# Shaping an antibody Fv against ClpS

The target is ClpS from Acinetobacter baylyi, the adapter protein of the ATP-dependent Clp protease. Its site comprises two helical stretches and the neighbouring loops.

Target sequence: MGDSQSDEPEGDIAVQTAPPELKRPPLYAVVLLNDDYTPMDFVIEILQQYFALNLDQATQVMLTVHYEGKGVAGVYPRDIAETKANQVNNYARSQGHPLLCQIEPKD

Starting Fv: VH: QVQLVQSGAEVKKPGASVKVSCKGSGYTSTGGLIHWVRQAPGQRLEWIGEIFMFAGVTKYNQKFKGRVTLTVDISASTAYMELSSLRSEDTAVYYCARVGFGNRTGIWGQGTLVTVSS VL: DVVMTQSPLSLPVTPGEPASISCRSSQSLLRSNGSSNLNWYLQKPGQSPQLLIYGASKRASGVPDRFSGSGSGTDFTLKISRVEAEDVGVYYCMQLSLESSTFGQGTKVEIK

Computed backbone of the complex, before any changes:
């Protein structure tokens, strides 16, 4: 009686007219917001440490934050994006910086 | 006290190159952007380019691209601007300016007169 | 390329009177945080430029409160509420962007 022990006993299996499409989880952008106080080299450190960007990639994101007001550090499923934003915000505060990291739905 | 100190005046012939230095002092090592700006006699300020000192990443005014090279020596807290194939119209005062901790402070070097004459 | 246009180009003033300088951008300077990436500089005779205003409206450190900046997007104004003799020189607006930076033509302020 595997059907009584399973949470999948409905007729979903009976509907197999085509191969299932790959399902992408909803994605969220992790963004950094510009402020007048956080040092540029600290933003580089964040991008390398938490987003695995190399120096050139991190510099380009940092300059986008500086000149355009915000920049995307990475794109992840929601729970991972939330974890990264929390880690960045906690680290920035521990170092005395007001840097703000948020998540946004990727359109 | 935060300062940018530039190298001294230069006299060059047409076709030569010039390299101007800009040494920073009195700030705590945060990476910053160094802008290079020139002013010909009686003329407006003209932006040449910028360099991010920490990574050496550059951006140039297209007017000067191909003749200007911006570099940095991080250990010496010094930025350099080299302008090649000099012409008489390149006679100007050349400034460096640091955009540092946010945009709240503007620090300019004292300027370097470059005179190009035959 | 972003073109910055100042007016007037020459502004004779009487000490104690207000002064106003306009700067217009060919493209919007508005950033995603609602600020505009526009600076004002004063170059006094024989000196290097000095920063007065950043982010269109924020006074730089040590700048007297008689200087104020306003505007957003494409239209910007620098005001001096009461001109002093030490305020003479050339005022420049400057846009700063990821692609390039550009100065206006300058506005020469002088005592008449």
């Amino acid at each position: 009686m595997g059907d009584s022990q399973s949470d999948e006993p409905e007729g979903d299996i009976a509907v197999q007219t085509a191969p299932p499409e790959l399902k992408r989880p909803p994605l969220y952008a992790v963004v950094l917001l510009n402020d007048d106080y956080t040092p540029m080299d600290f933003v580089i450190e964040i991008l390398q440490q938490y987003f695995a960007l190399n120096l050139d990639q991190a510099t380009q994101v940092m300059l986008t934050v500086h000149y355009e007001g915000k920049g995307v550090a990475g794109v992840y499923p929601r729970d991972i994006a939330e974890t990264k934003a929390n880690q960045v915000n906690n680290y920035a505060r521990s170092q005395g910086h007001p840097l703000l990291c948020q998540i946004e739905p990727k359109d | 006290q935060v300062q940018l100190v530039q190298s001294g005046a230069e006299v060059k012939k047409p076709g030569a190159s010039v390299k101007v230095s800009c040494k920073g002092s009195g700030y705590t090592s945060t990476g910053g952007l160094i802008h290079w700006v020139r002013q010909a006699p009686g003329q407006r300020l003209e932006w040449i380019g910028e360099i991010f000192m920490f990574a050496g990443v550059t951006k140039y005014n297209q007017k000067f691209k191909g003749r200007v090279t911006l570099t940095v020596d991080i250990s010496a807290s010094t930025a350099y601007m080299e302008l090649s194939s000099l012409r008489s119209e390149d006679t100007a005062v050349y400034y460096c300016a640091r955009v540092g901790f946010g945009n709240r402070t503007g620090i300019w070097g004292q300027g370097t007169l470059v005179t190009v004459s035959s | 390329d972003v073109v910055m246009t100042q007016s007037p180009l020459s502004l004779p003033v009487t000490p104690g009177e207000p002064a106003s300088i306009s700067c217009r951008s060919s493209q919007s300077l508005l950033r995603s945080n609602g600020s505009s990436n526009l600076n004002w500089y004063l170059q006094k005779p024989g000196q290097s430029p000095q920063l007065l205003i950043y982010g269109a409206s924020k006074r730089a450190s040590g700048v007297p409160d008689r200087f104020s900046g306003s505007g957003s997007g494409t239209d910007f104004t620098l005001k001096i509420s009461r001109v002093e003799a030490e305020d003479v020189g050339v005022y420049y607006c400057m846009q700063l962007s990821l692609e390039s930076s550009t100065f206006g033509q300058g506005t020469k302020v002088e005592i008449k």

All structures and binding effects here are computed, not measured. Numbering is sequential along each chain. Binder residues carry VH or VL, and unprefixed residues belong to ClpS.

Initially, VH Leu33 and VH Phe52 cover a hydrophobic patch around Met40. VH Glu50, VL Leu96 and VL Leu98 surround Tyr67, and VL Lys58 forms a salt bridge with Asp36.

## The edges at Gly69 and Asp41

The first design is VH Val99→Thr + VL Asn33→Leu. The valine grazes His66, and the asparagine has no settled partner. Introduce both and you get no real shift in predicted binding. The leucine reaches the target's Leu33 and Gly69, apparently to little net effect, and neither swap is kept.

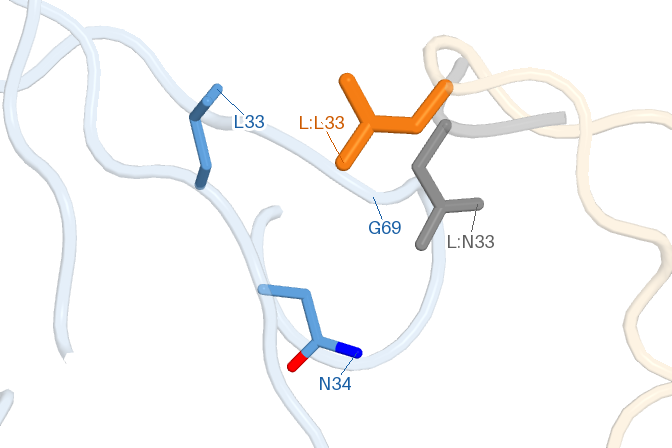
VL Asn33→Leu near target Leu33, Asn34 and Gly69, with the old side chain gray, the new orange and the target blue. These views use one predicted model apiece and draw its polar contacts as dashes; the text goes by what most predictions agree on, which may be fewer bonds.

In VH Gly31→Ser + VH Ala55→Ser + VL Ser32→Leu, the glycine starts out brushing Met40 and Asp41, the alanine against Leu55 and Thr59, and the serine bonded to Glu68's backbone. The modelled variant seems a slightly stronger binder and becomes the best design so far. The new serines hydrogen-bond to Asp41 and Thr59, while the leucine lies against Glu68 and Lys70. Any of them could contribute.

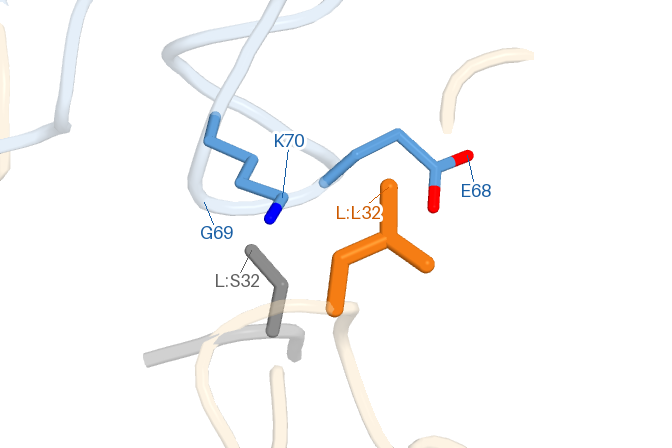
VL Ser32→Leu beside Glu68, Gly69 and Lys70.

## Tyr67 and the hydrophobic patch

VL Leu96→Asp + VL Ser97→Thr changes one residue resting on Tyr67 and another skimming it. The pair is predicted to harm binding and is dropped. Both contacts persist while VH Phe101 shifts away from Asn34 and Asp35, leaving no clear explanation.

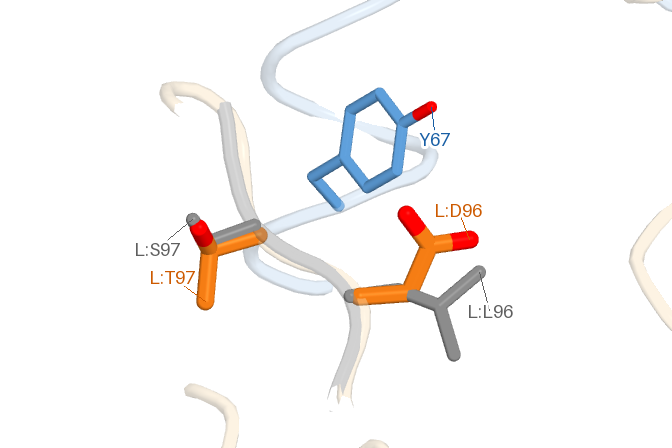
VL Leu96→Asp + VL Ser97→Thr beside Tyr67.

Next comes VH Phe52→Leu + VH Phe101→Lys + VL Arg31→Leu. Both rings touch Met40 and Met62, among others, and the arginine bonds to His66's backbone. The combination probably impairs binding and is discarded. VH Leu52 retains only Met62, VL Leu31 loses the bond, and the lysine bonds to Asn34 and Asp35's backbone. These polar gains may not repay the lost aromatic packing.

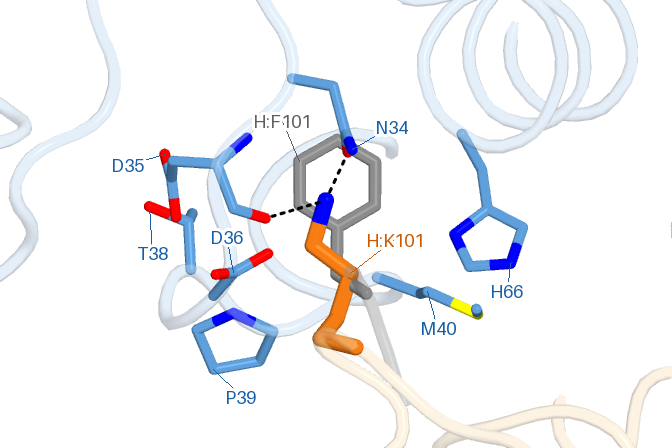
VH Phe101→Lys among Asn34, Asp35, Thr38 and Met40.

Now take VH Phe54→Leu + VH Val57→Ser + VH Arg104→Lys + VL Asn33→Asp. The phenylalanine touches Asp41, Ile44 and Leu55, the valine Thr59, the arginine nothing consistently, and the asparagine Gly69. After these swaps we expect a gain in affinity, and all are carried forward. The leucine keeps Ile44 and Leu55, the lysine meets Tyr37, and VH Thr30 bonds to Asp41. A smaller hydrophobe seems sufficient here, though no swap can be singled out.

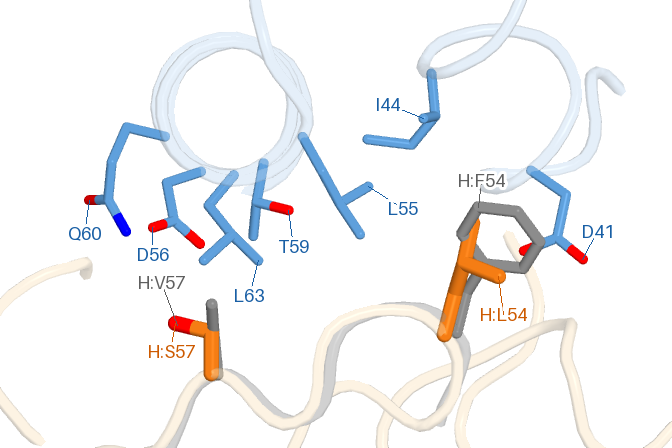
VH Phe54→Leu + VH Val57→Ser facing Ile44, Leu55, Thr59 and Gln60.

## Around the CDR3 loops

VH Thr105→His + VL Leu96→Asp replaces a threonine clear of the target and a leucine on Tyr67. Modelling suggests affinity is retained, and the design is not adopted. The histidine finds no partner, and the aspartate still meets Tyr67.

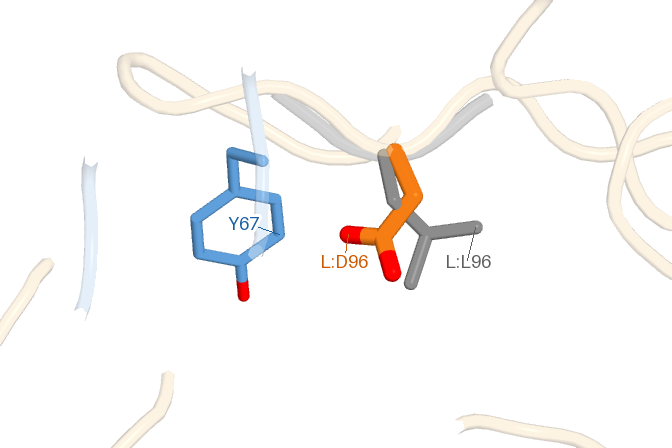
VL Leu96→Asp against Tyr67.

In VH Gly32→Ser + VH Asn103→Gly + VH Gly106→Thr, the old residues respectively brush Met40 and Asp41, skim His66, and have no regular contact. What you get is no shift in computed binding, so none stays. The replacements remain peripheral, which may be why.

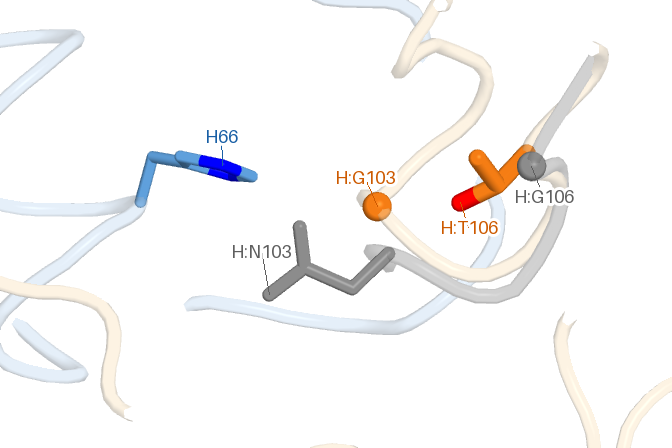
VH Asn103→Gly + VH Gly106→Thr, shown with His66.

With VH Gly102→Tyr + VL Ser97→Phe + VL Leu98→Tyr, the outgoing glycine grazes Asp35, Asp36 and His66, the serine skims Tyr67, and the leucine covers Leu63, Thr64, Tyr67 and Glu68. The modelled variant seems a far weaker binder and is rejected. VH Tyr102 reaches Pro39, but VL Tyr98 holds none of the leucine's contacts. The added bulk plausibly disturbs how the loops sit.

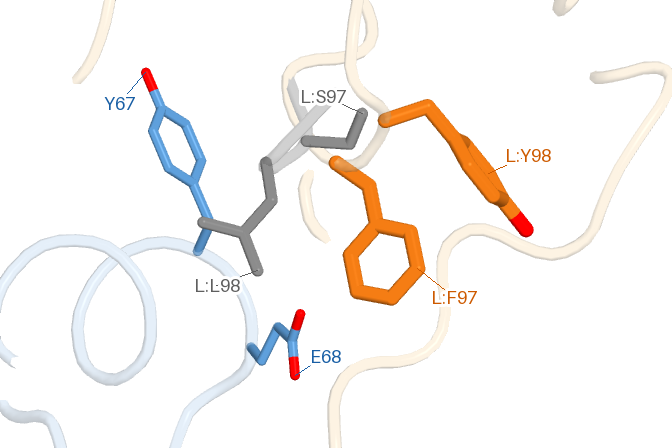
VL Leu98→Tyr + VL Ser97→Phe near Tyr67 and Glu68, with the old binder overlaid on the new pose.

## The CDR1 loops and their neighbours

VH Thr28→Ser + VH Asn103→Gly + VL Leu32→Ala alters glancing contacts with Asp41 and His66, plus a leucine on Lys70 whose backbone pairs with Glu68. The set is predicted to be inconsequential and is left behind. VH Ser28 bonds to Asp41, and the alanine preserves the backbone pairing.

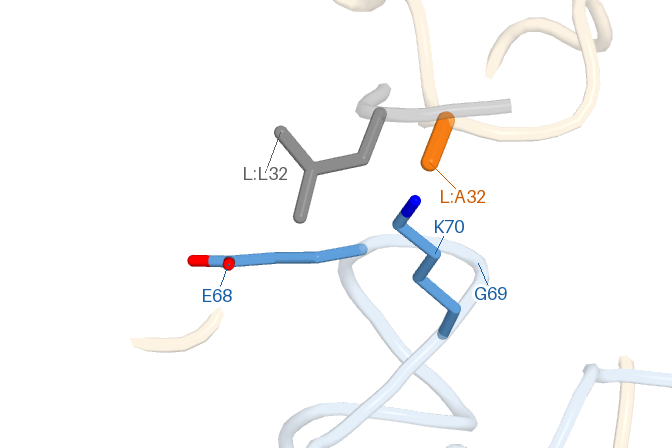
VL Leu32→Ala beside Glu68, Gly69 and Lys70.

VH Thr28→Ser + VH Asn103→Gly + VL Leu32→Ser + VL Leu96→Asp alters the same contacts and one on Tyr67. It probably makes no difference to binding and is not kept. The Glu68 pairing survives again, suggesting that it depends little on the side chain.

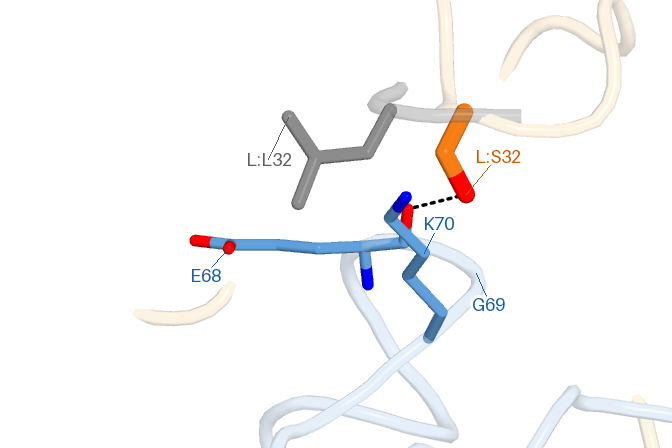
VL Leu32→Ser beside Glu68, Gly69 and Lys70.

VH Gly102→Arg + VH Asn103→Leu + VL Ser97→Leu + VL Leu98→Val replaces two residues brushing His66, one brushing Tyr67, and the leucine spanning Leu63 to Glu68. We expect a loss of affinity against the best design so far, which stands. The new VH residues bond to the backbone of Tyr37 and Asp36, but the valine touches only Tyr67. Lost packing or lost glycine flexibility could be responsible.

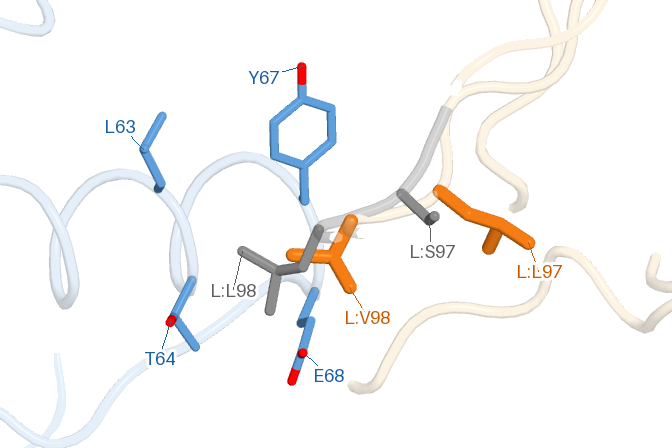
VL Leu98→Val + VL Ser97→Leu facing Leu63, Thr64, Tyr67 and Glu68.

In VH Thr30→Ser + VH Val99→Thr + VL Leu32→Ala + VL Ser97→Ile, the old threonine bonds to Asp41 and the leucine rests on Lys70; the valine grazes Met40 and His66, the serine Tyr67. Modelling suggests unchanged affinity, so nothing carries forward. VH Ser30 releases Asp41, but VH Ser29 picks it up, perhaps compensating.

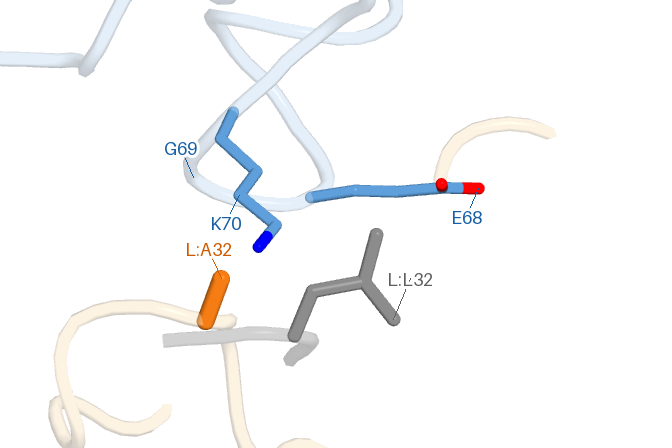
VL Leu32→Ala with Glu68, Gly69 and Lys70.

VH Gly32→Ser + VL Ser97→Thr changes faint contacts, the first with Met40 and Asp41, the second with Tyr67. Make both swaps and predicted binding stays level, so neither is retained. The new side chains likewise only skim the surface.

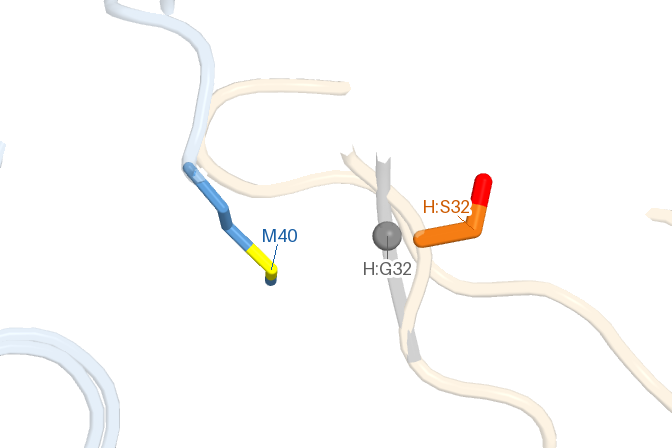
VH Gly32→Ser near Met40.

## The helical face and the Asp36 loop

For VH Thr30→Tyr + VH Ser57→Asn + VL Leu96→Phe + VL Leu98→Gln, the outgoing threonine bonds to Asp41, the serine brushes Thr59, Gln60 and Leu63, and both leucines touch Tyr67. The modelled variant seems no different and is set aside. The tyrosine lies on Pro39 and Asp41, and the asparagine bonds to Gln60, possibly offsetting a glutamine that keeps only Tyr67.

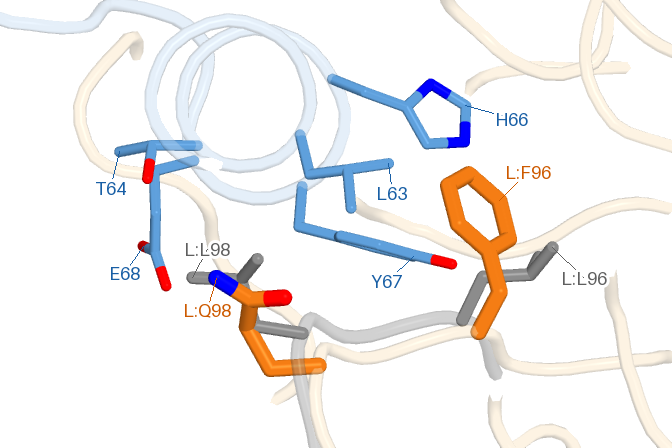
VL Leu98→Gln + VL Leu96→Phe near Leu63, Thr64, Tyr67 and Glu68.

VH Gly32→Ser + VH Gly56→Ser replaces one glycine grazing Met40 and Asp41 and another without a partner. The pair is predicted to be slightly beneficial and gives a new best design so far. Neither serine holds the target. VH Ser31 rearranges its bonds to Met40 and Asp41, but it also does so in neutral designs, so the contacts don't explain the gain.

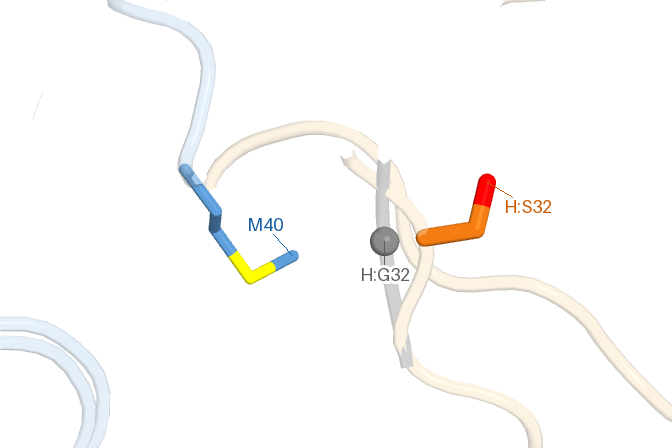
VH Gly32→Ser, shown with Met40.

In VH Val99→Ile + VH Asn103→Gly + VH Thr105→His + VL Leu32→Arg, the valine starts on Met40, the asparagine bonded to His66, the threonine free and the leucine on Lys70. The set probably leaves binding unchanged and is not adopted. The asparagine's bond goes, while the arginine preserves the Glu68 backbone pairing.

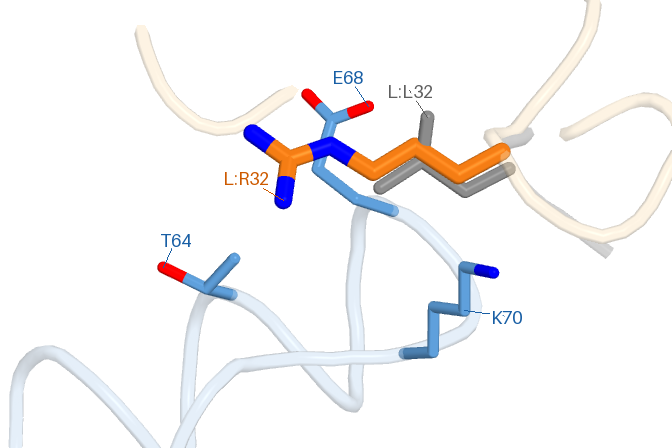
VL Leu32→Arg near Thr64, Glu68 and Lys70.

Consider VH Ser55→Leu + VH Val99→Phe + VH Phe101→Arg + VL Tyr54→Asn. The serine bonds to Thr59, the valine touches Met40, the phenylalanine covers Tyr37 to Pro39, and the framework tyrosine bonds to Asp36. We expect a large loss of affinity, and the design is dropped. Both bonds vanish, VH Phe99 leaves Met40, and the arginine turns toward Asn34 and Asp35. Several losses probably add together.

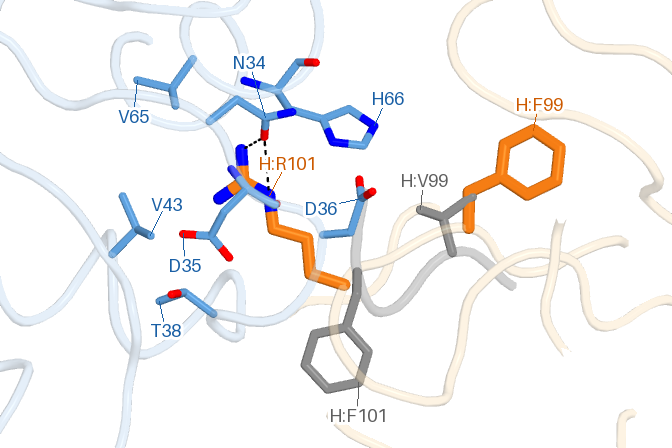
VH Phe101→Arg + VH Val99→Phe among Asn34, Asp35, Thr38 and His66.

VH Thr105→His + VL Leu96→Asp + VL Ser97→Thr revisits the unengaged threonine and the two residues beside Tyr67. Modelling suggests affinity holds, and the swaps are not kept. Contacts at these positions hardly change, so the VL pair's earlier penalty may depend on context.

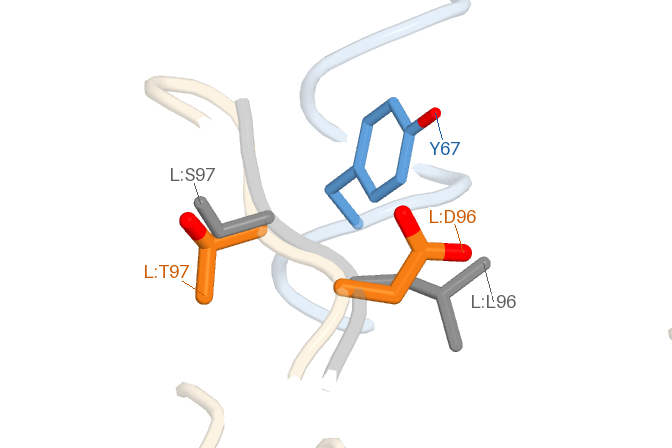
VL Leu96→Asp + VL Ser97→Thr next to Tyr67.

## The whole interface

The overall best is the design completed by VH Gly32→Ser + VH Gly56→Ser. It has a confidently modelled interface and is predicted to bind far better than the start.

Final Fv: VH: QVQLVQSGAEVKKPGASVKVSCKGSGYTSTSSLIHWVRQAPGQRLEWIGEIFMLSSSTKYNQKFKGRVTLTVDISASTAYMELSSLRSEDTAVYYCARVGFGNKTGIWGQGTLVTVSS VL: DVVMTQSPLSLPVTPGEPASISCRSSQSLLRLDGSSNLNWYLQKPGQSPQLLIYGASKRASGVPDRFSGSGSGTDFTLKISRVEAEDVGVYYCMQLSLESSTFGQGTKVEIK

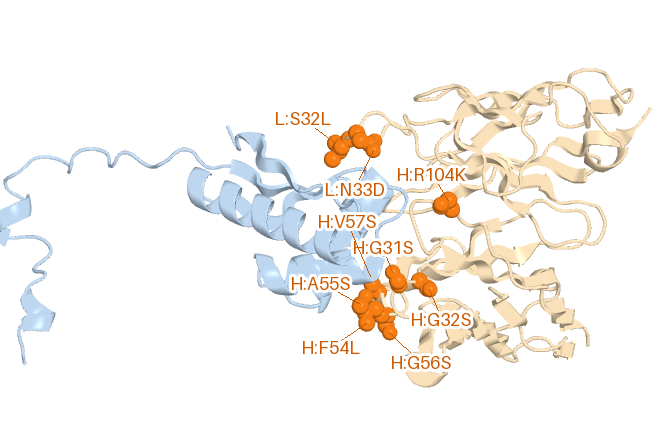
The final complex, with ClpS pale blue, the Fv pale orange and side chains differing from the start as orange spheres.

The predictions favor a hydrophobic centre: VH Leu33, VH Phe52 and VH Val99 on Met40, VH Leu54 on Ile44 and Leu55, and VH Phe101 along Tyr37 to Pro39. Around it they favor small hydroxyl side chains, with VH Thr30 and VH Ser31 at Asp41, VH Ser55 at Thr59 and VH Ser57 at Gln60. VH Glu50 and VL Leu98 hold Tyr67, while VL Tyr54 and VL Lys58 meet the acidic Asp36. VL position 32 bonds through its backbone and tolerates varied side chains.

The predictions argue against a positive charge at VH position 101, and against bulk at VH position 102 combined with replacing VL Leu98. Those swaps always come with others, so the warnings apply most firmly to the combinations.